Q: How does a binder grip a surface where greasy side chains lie among acidic ones, covering the first without stranding the second away from water?

A: That is the problem posed by this site, mostly strands and loops, on fungal eukaryotic translation initiation factor 5A. All structures and binding changes discussed here are computed predictions, not laboratory measurements.

Q: The target sequence is: MSDHEEDQHQVEAQGSSGASLTFPMQCSGLRKNGHVVIKGRPCKIVDMSTSKTGKHGHAKVHLVAIDIFTGKKLEDISPSTHNMDVPNVKRTEYTLMDIDDDFLNLLNADGTPKDDVKVPEGEIGAQIKKEFAEGKELTITVVAAMGEEQAIAVRAVSGN

The starting nanobody, numbered sequentially along its chain, is: EVQLVESGGGLVQTGGSLRLSCTASGSISSLKFAGWYRQVPGTQYELVAGITSRGRTYYEDSVKGRFTISRDNAKNTLYLQMNSLKPEDTGMYYCAGPLSWNAPLSWGQGTQVTVSS

Co-folded model of the target and the binder:
């Protein structure tokens, strides 16, 4: 009851809510390899620097981040006390059962099907197609954030 | 569109075998995925074994090497051969399969498998 701080603390306390796609955090609370929303995009922070000179005498933080889905570099400069949005990022492993029209036919752990994830471009996608054609049993790692999903890794399941 | 009806359950001793059958009202070859599920306490269902229209199979780790899923398109039937049965295999077994990967799963009434020690 004595907490008079911004909504950031209450939202963080409710961070397990299934309805929340993002949560607020002061820019000073961000860390390299953490996540932040820049221009509406979920990004992974790859570099941070702080300037002593900024508007109204406050420290400014320069963020360099990579869109976790497109791979594009994005940058932002914000006061260290400014609230930034941080995406809830989930990683889930699925069993690959088929590839149909460039979509992955995946099984959830509970055995329900999932078919709305595309074969990714690049080396991971090529590896998935190659190893699947070889008959290997494959586990696919899918990252999800802010309503988007992408397969980011593949591994062959070892025999016992 | 396709209705699935299970049969072949029963009581069997540990180490015994059963063959479950699932007969389809339509062409089973139209199912992109079909599987045998069992109800696990505390959850809805777990996939025990599955097979795609292209013949790729999946098995839960606890049944690998003991269970074999197959289908016979001429008979419109999906099979689960269950060998070396253990008491832990006891449960209600369901045949289910969406017409496509996007379609909701539909379930039959199930067939009881009971493995006595």
């Amino acid at each position: 009851m004595s907490d008079h701080e911004e909504d950031q603390h209450q939202v963080e306390a409710q961070g397990s809510s299934g309805a929340s796609l993002t949560f607020p955090m002061q820019c000073s609370g961000l860390r390299k390899n953490g996540h932040v929303v820049i221009k509406g995009r979920p990004c992974k922070i790859v570099d941070m620097s702080t300037s002593k000179t900024g508007k109204h005498g406050h420290a400014k933080v320069h963020l360099v981040a990579i869109d976790i889905f497109t791979g594009k570099k994005l940058e932002d400069i914000s006061p260290s006390t400014h609230n930034m949005d941080v995406p809830n990022v989930k990683r889930t492993e699925y069993t690959l059962m088929d590839i149909d029209d460039d979509f992955l036919n995946l099984l959830n752990a509970d055995g329900t099907p999932k078919d709305d994830v595309k074969v990714p471009e690049g080396e991971i996608g090529a590896q998935i197609k190659k190893e699947f054609a070889e008959g290997k049993e494959l586990t696919i790692t899918v990252v999800a954030a802010m309503g988007e999903e992408q397969a980011i890794a593949v591994r062959a399941v070892s025999g016992n | 569109e396709v209705q699935l009806v299970e049969s072949g359950g029963g009581l069997v001793q540990t180490g015994g075998s059963l063959r479950l059958s699932c007969t389809a009202s339509g062409s089973i070859s139209s199912l992109k995925f079909a599987g045998w599920y069992r109800q696990v306490p505390g959850t809805q269902y777990e996939l025990v074994a599955g097979i795609t229209s292209r013949g790729r199979t999946y098995y839960e780790d606890s049944v690998k090497g003991r269970f074999t899923i197959s289908r016979d398109n001429a008979k419109n039937t999906l099979y689960l051969q269950m060998n070396s049965l253990k008491p832990e295999d006891t449960g209600m077994y369901y045949c289910a399969g969406p017409l496509s990967w996007n379609a909701p799963l539909s379930w039959g009434q199930g067939t009881q498998v009971t493995v006595s020690s």

The first trial is R54Q+R56Y, in the binder's CDR2. R54 forms salt bridges with target D98 and D100, while R56 lies against target M97 and F132 and hydrogen-bonds to the latter's backbone. Does the mutant bind more or less avidly?

A: Less avidly, the prediction suggests, so the start remains the working design. No reliable pose emerges. Removing positive charges beside an acidic surface may hurt, but neither mutation can be blamed individually.

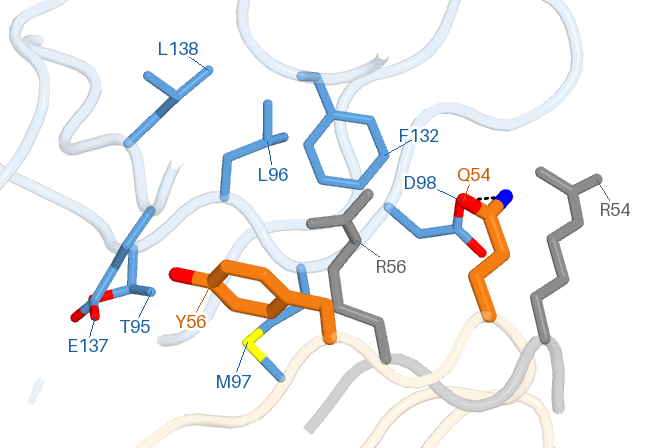
Binder R54Q+R56Y near target M97, D98 and F132, with old side chains gray, new ones orange and target residues blue. Throughout, dashed lines are the polar contacts of just the one model drawn; the discussion ignores those that don't recur across predictions.

Q: In T52Q+L105Y, the binder's T52 starts against target M97, and its CDR3 residue L105 against target P113. How would you classify the effect on binding?

A: Decreased, as modelled, and the pair is dropped. The binder's placement is too uncertain for contacts to explain why.

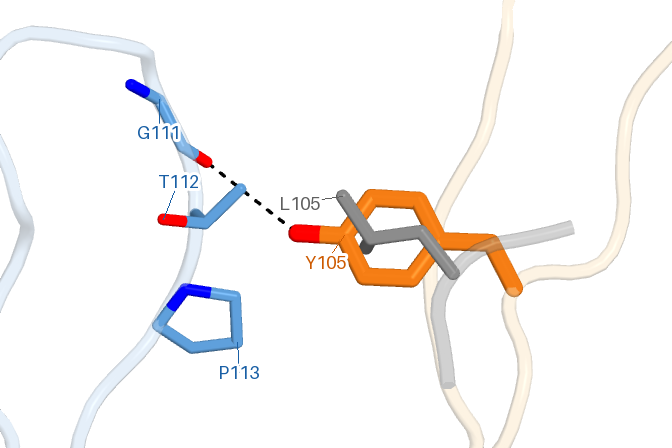
Binder L105Y beside target G111, T112 and P113.

Q: Rate R54S+N102R, which replaces the binder's salt-bridging R54 and a CDR3 asparagine that hydrogen-bonds to target D115.

A: Neutral, by prediction, so the working design stands. S54 only grazes target D98, while R102 rests against D115 and keeps a backbone hydrogen bond. A loss at one position might offset a gain at the other.

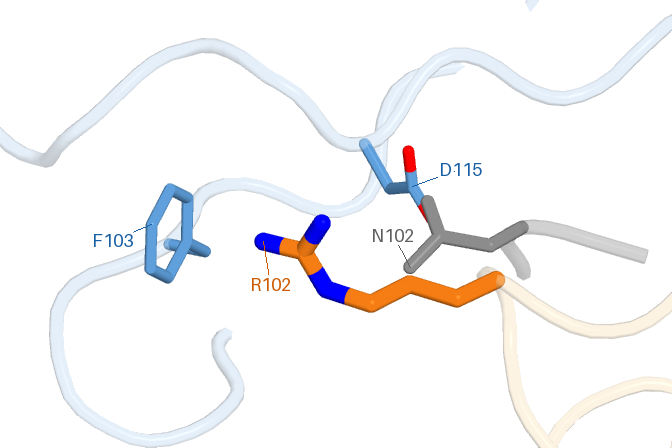
Binder N102R with target F103 and D115.

Q: The binder's Y58, in CDR2, covers target T95, M97 and L107. After Y58K, is binding more or less avid?

A: More avid, by prediction, and this becomes the working design. K58 still touches T95 and M97, hydrogen-bonds to T95 and forms a salt bridge with target E137. Binder R56 also gains a hydrogen bond to the backbone of target K136. Lysine probably suits this boundary because its carbon chain packs while its charged tip reaches an acid.

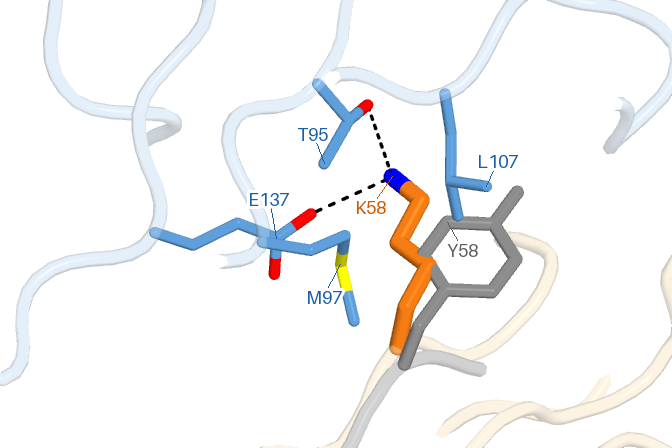
Binder Y58K among target T95, M97, L107 and E137.

Q: Classify F33L+R56Y. The binder's F33, in CDR1, sits on target M97 and L107, and R56 now meets target F132 and the K136 backbone.

A: Predicted binding is sharply decreased, and neither mutation is kept. There is no dependable pose to inspect. Leucine may cover the hydrophobic patch less well than a ring, but its effect cannot be separated from R56Y.

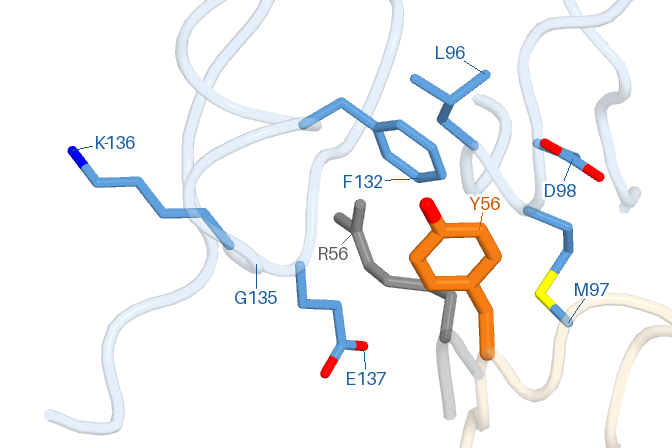
Binder R56Y near target M97, F132 and K136.

Q: How do you rate R54Y+R56S? In the working design, R54 leans on target D98, and R56 has those same F132 and K136 contacts.

A: Most likely harmful, according to the prediction, so it is set aside. The pose is unresolved. Serine may be too short to reach arginine's partners, though the tyrosine could also be responsible.

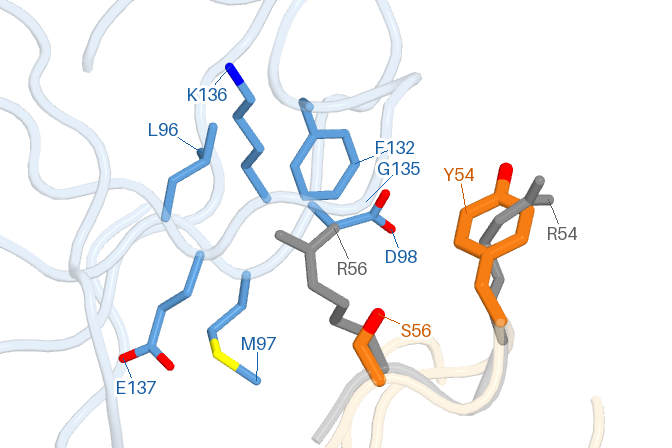
Binder R54Y+R56S near target D98, F132 and K136.

Q: R54L+N102L changes the binder's contact with target D98 and an asparagine that now only brushes target D115. Is binding tighter or weaker?

A: Weaker, as computed, and the working design stays. L54 still meets D98, but L102 finds no steady partner and the pose shifts. Binder F33 picks up target P113 and binder T52 picks up D98, while binder W101 loses target M97 and N105, and R56 loses its bond to K136. The new contacts apparently do not repay those losses.

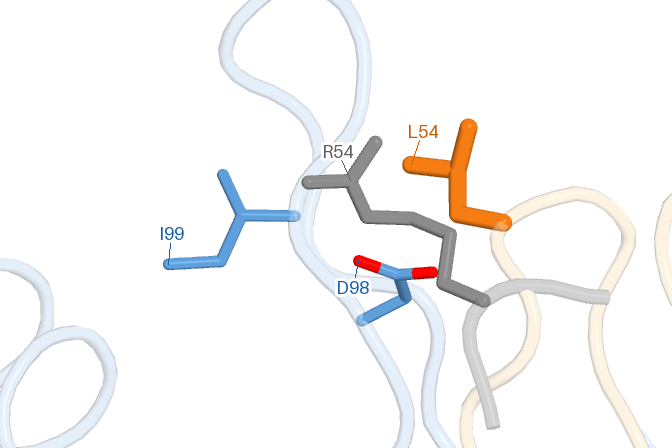
Binder R54L beside target D98 and I99.

Q: Classify N102S+L105F, both in CDR3. Beforehand, N102 skims target D115 and L105 has no lasting contact.

A: Predicted binding is increased, and both mutations join the working design. S102 hydrogen-bonds to D115, and F105 settles against target P113. Binder W101 also gains packing and a backbone hydrogen bond with target L106. Aromatic rings often pair well with proline, which may help here, but this trial isolates neither mutation.

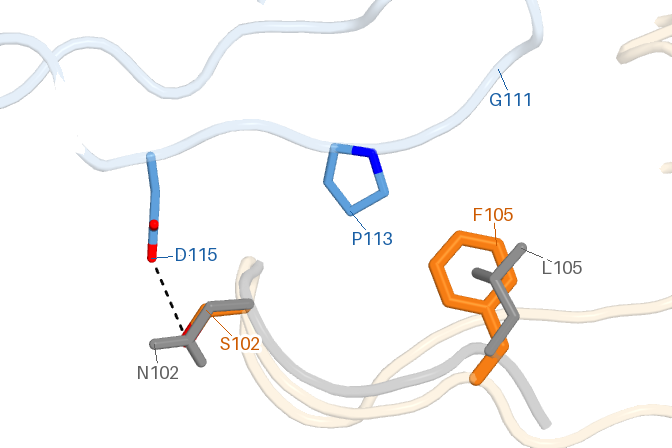
Binder N102S+L105F with target G111, P113 and D115.

Q: Rate T57V+S102N. The binder's T57, in CDR2, scarcely reaches target M97, and S102 has that hydrogen bond to target D115.

A: Neutral, as modelled, so it is not adopted. V57 remains marginal, while N102 touches and hydrogen-bonds to D115. Either small polar residue seems acceptable, which hints that F105 matters more in the preceding gain.

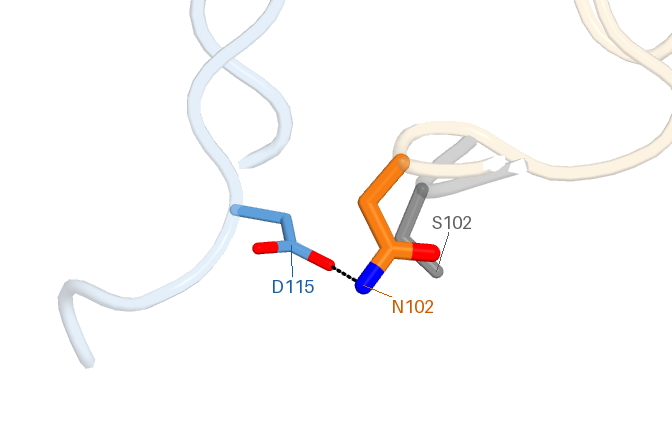
Binder S102N beside target D115, with the old binder laid onto the new pose.

Q: The binder's P98, in CDR3, makes no steady target contact. Does P98L bind more or less avidly?

A: More avidly, the prediction indicates, and it is carried forward. L98 reaches target P113, and binder F33 gains contact with target M97, although binder W101 lets go of target L106 and D115. Leucine plausibly adds hydrophobic cover around P113; removing proline may also let the loop adjust.

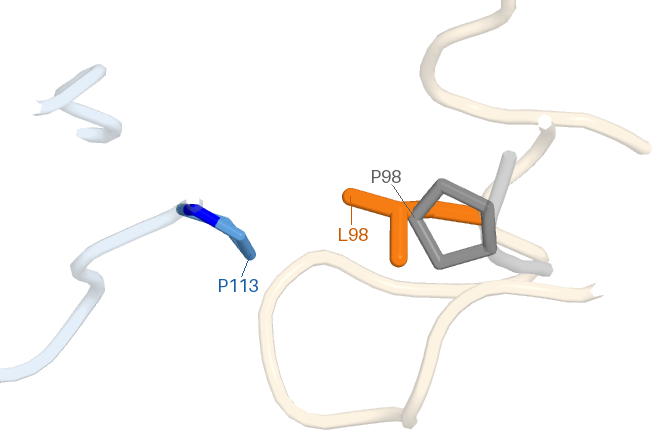
Binder P98L next to target P113.

Q: Classify R56E+L98F. The binder's R56 touches target F132 and G135 and hydrogen-bonds to the backbones of F132 and K136, while its L98 rests on target P113.

A: Decreased binding is predicted, so the working design is unchanged. F98 still meets P113, but E56 retains only the F132 packing. Glutamate cannot donate arginine's hydrogen bonds and may be repelled by this acidic surface, though the bulkier F98 could contribute too.

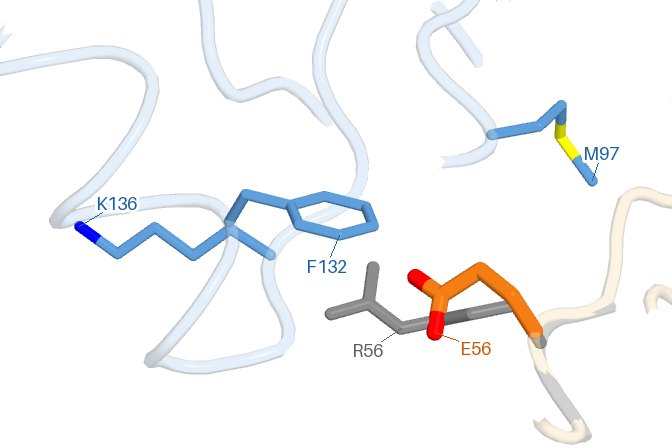
Binder R56E near target M97, F132 and K136, with the old binder laid onto the new pose.

Q: Rate F33Y+R56Q, which changes that same arginine and the binder's ring over target M97 and L107.

A: Beneficial, by prediction, and both enter the working design. Y33 keeps the ring's contacts, and Q56 lies against target M97 and F132 without the backbone bonds. Binder K58 gains target L107, and binder W101 regains target L106. Broader packing may explain the gain, with credit undivided between the mutations. Arginine at 56 is evidently replaceable.

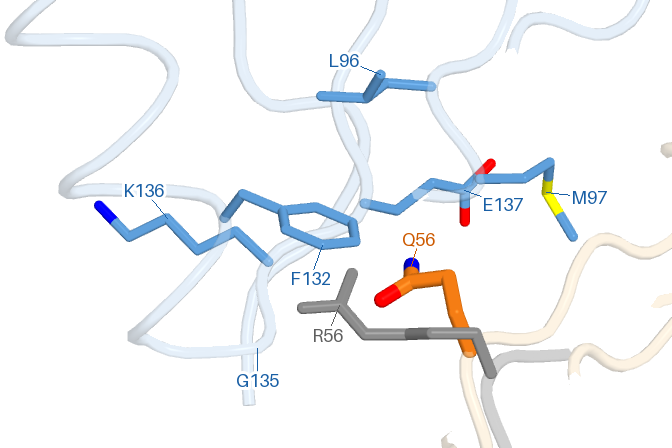
Binder R56Q among target M97, F132, G135 and K136.

Q: The binder's S102 now makes only glancing contact with target D115. After S102G, is binding stronger or weaker?

A: Weaker, as computed, so serine stays. G102 is just as peripheral, but binder W101 trades target L106 and L107 for packing and a hydrogen bond with target D98. Glycine may loosen the loop and let the tryptophan drift from its hydrophobic seat.

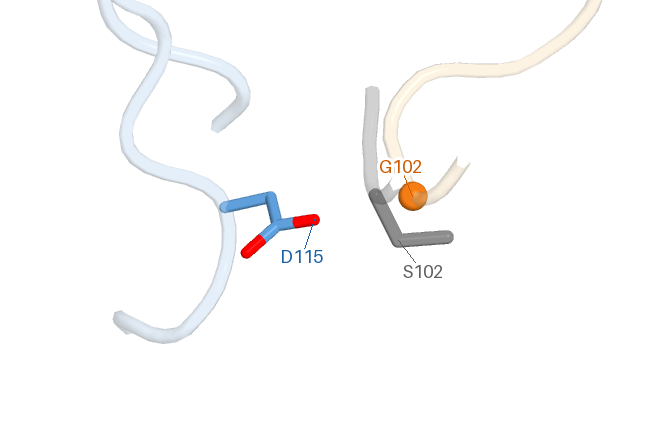
Binder S102G beside target D115.

Q: Classify G50D, at a CDR2 glycine that lies just within reach of target M97.

A: Predicted binding is greatly decreased, and glycine is retained. No trustworthy pose results. A reasonable inference is that aspartate forces both bulk and an unpaired charge against the hydrophobic patch.

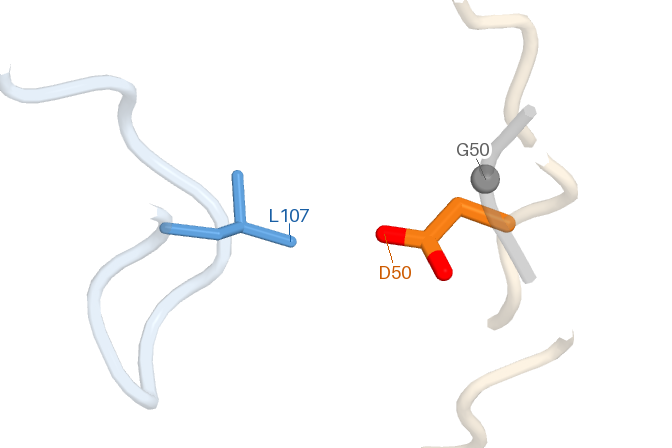
Binder G50D near target L107.

Q: Rate R54Y alone. The binder's R54 currently lies against target D98 and forms a salt bridge with it.

A: Harmful, the prediction suggests, so arginine stays. Y54 touches target D98 and F132 and hydrogen-bonds to D98 and the M97 backbone, while binder K58 gains a hydrogen bond to target T95. However, the salt bridge disappears and binder W101 loses target L106. Those losses may outweigh the added contacts.

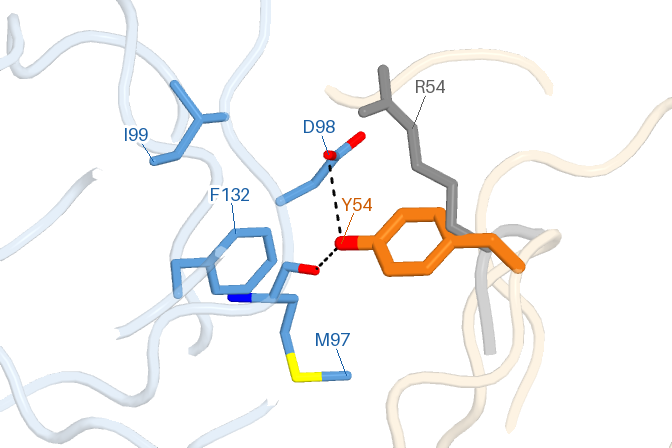
Binder R54Y among target M97, D98, I99 and F132.

Q: Which design comes out best overall?

A: The one carrying F33Y+R56Q+Y58K+P98L+N102S+L105F. It is predicted to bind far better than the start, with a confidently modelled interface. Its sequence is: EVQLVESGGGLVQTGGSLRLSCTASGSISSLKYAGWYRQVPGTQYELVAGITSRGQTKYEDSVKGRFTISRDNAKNTLYLQMNSLKPEDTGMYYCAGLLSWSAPFSWGQGTQVTVSS

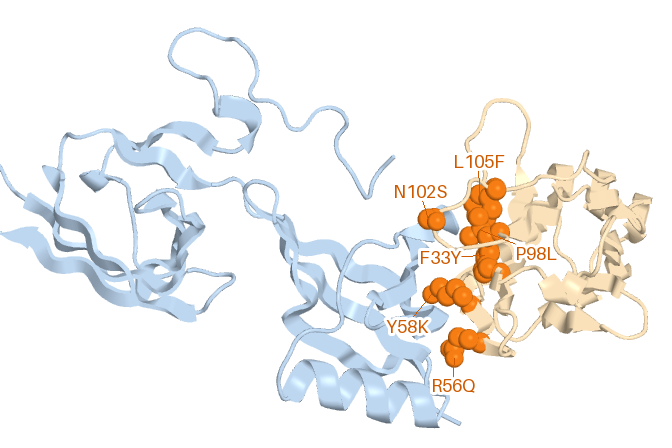
The whole final complex, with the target pale blue, the binder pale orange and side chains that differ from the start as orange spheres.

Q: What does this target want from a binder?

A: The predictions favor hydrophobic cover over target M97, L107 and P113. Aromatic residues at binder 33 and 101 cover M97 and L107, with binder T52 alongside, while leucine at 98 and phenylalanine at 105 meet P113. The binder's framework Y37 and L47 touch target G111, though they, like W101, are never varied.

Around that patch, the predictions favor positive charges paired with acids: binder K58 with target E137, R54 with target D98, and the unvaried K32 with target D100. Glutamine suits binder 56, at least alongside Y33, and a small polar side chain suits 102.

They disfavor aspartate at binder 50, glycine at 102 and tyrosine at 54, each tried alone. Leucine at 33 and tyrosine, serine or glutamate at 56 also look unpromising, though that evidence comes only from paired mutations.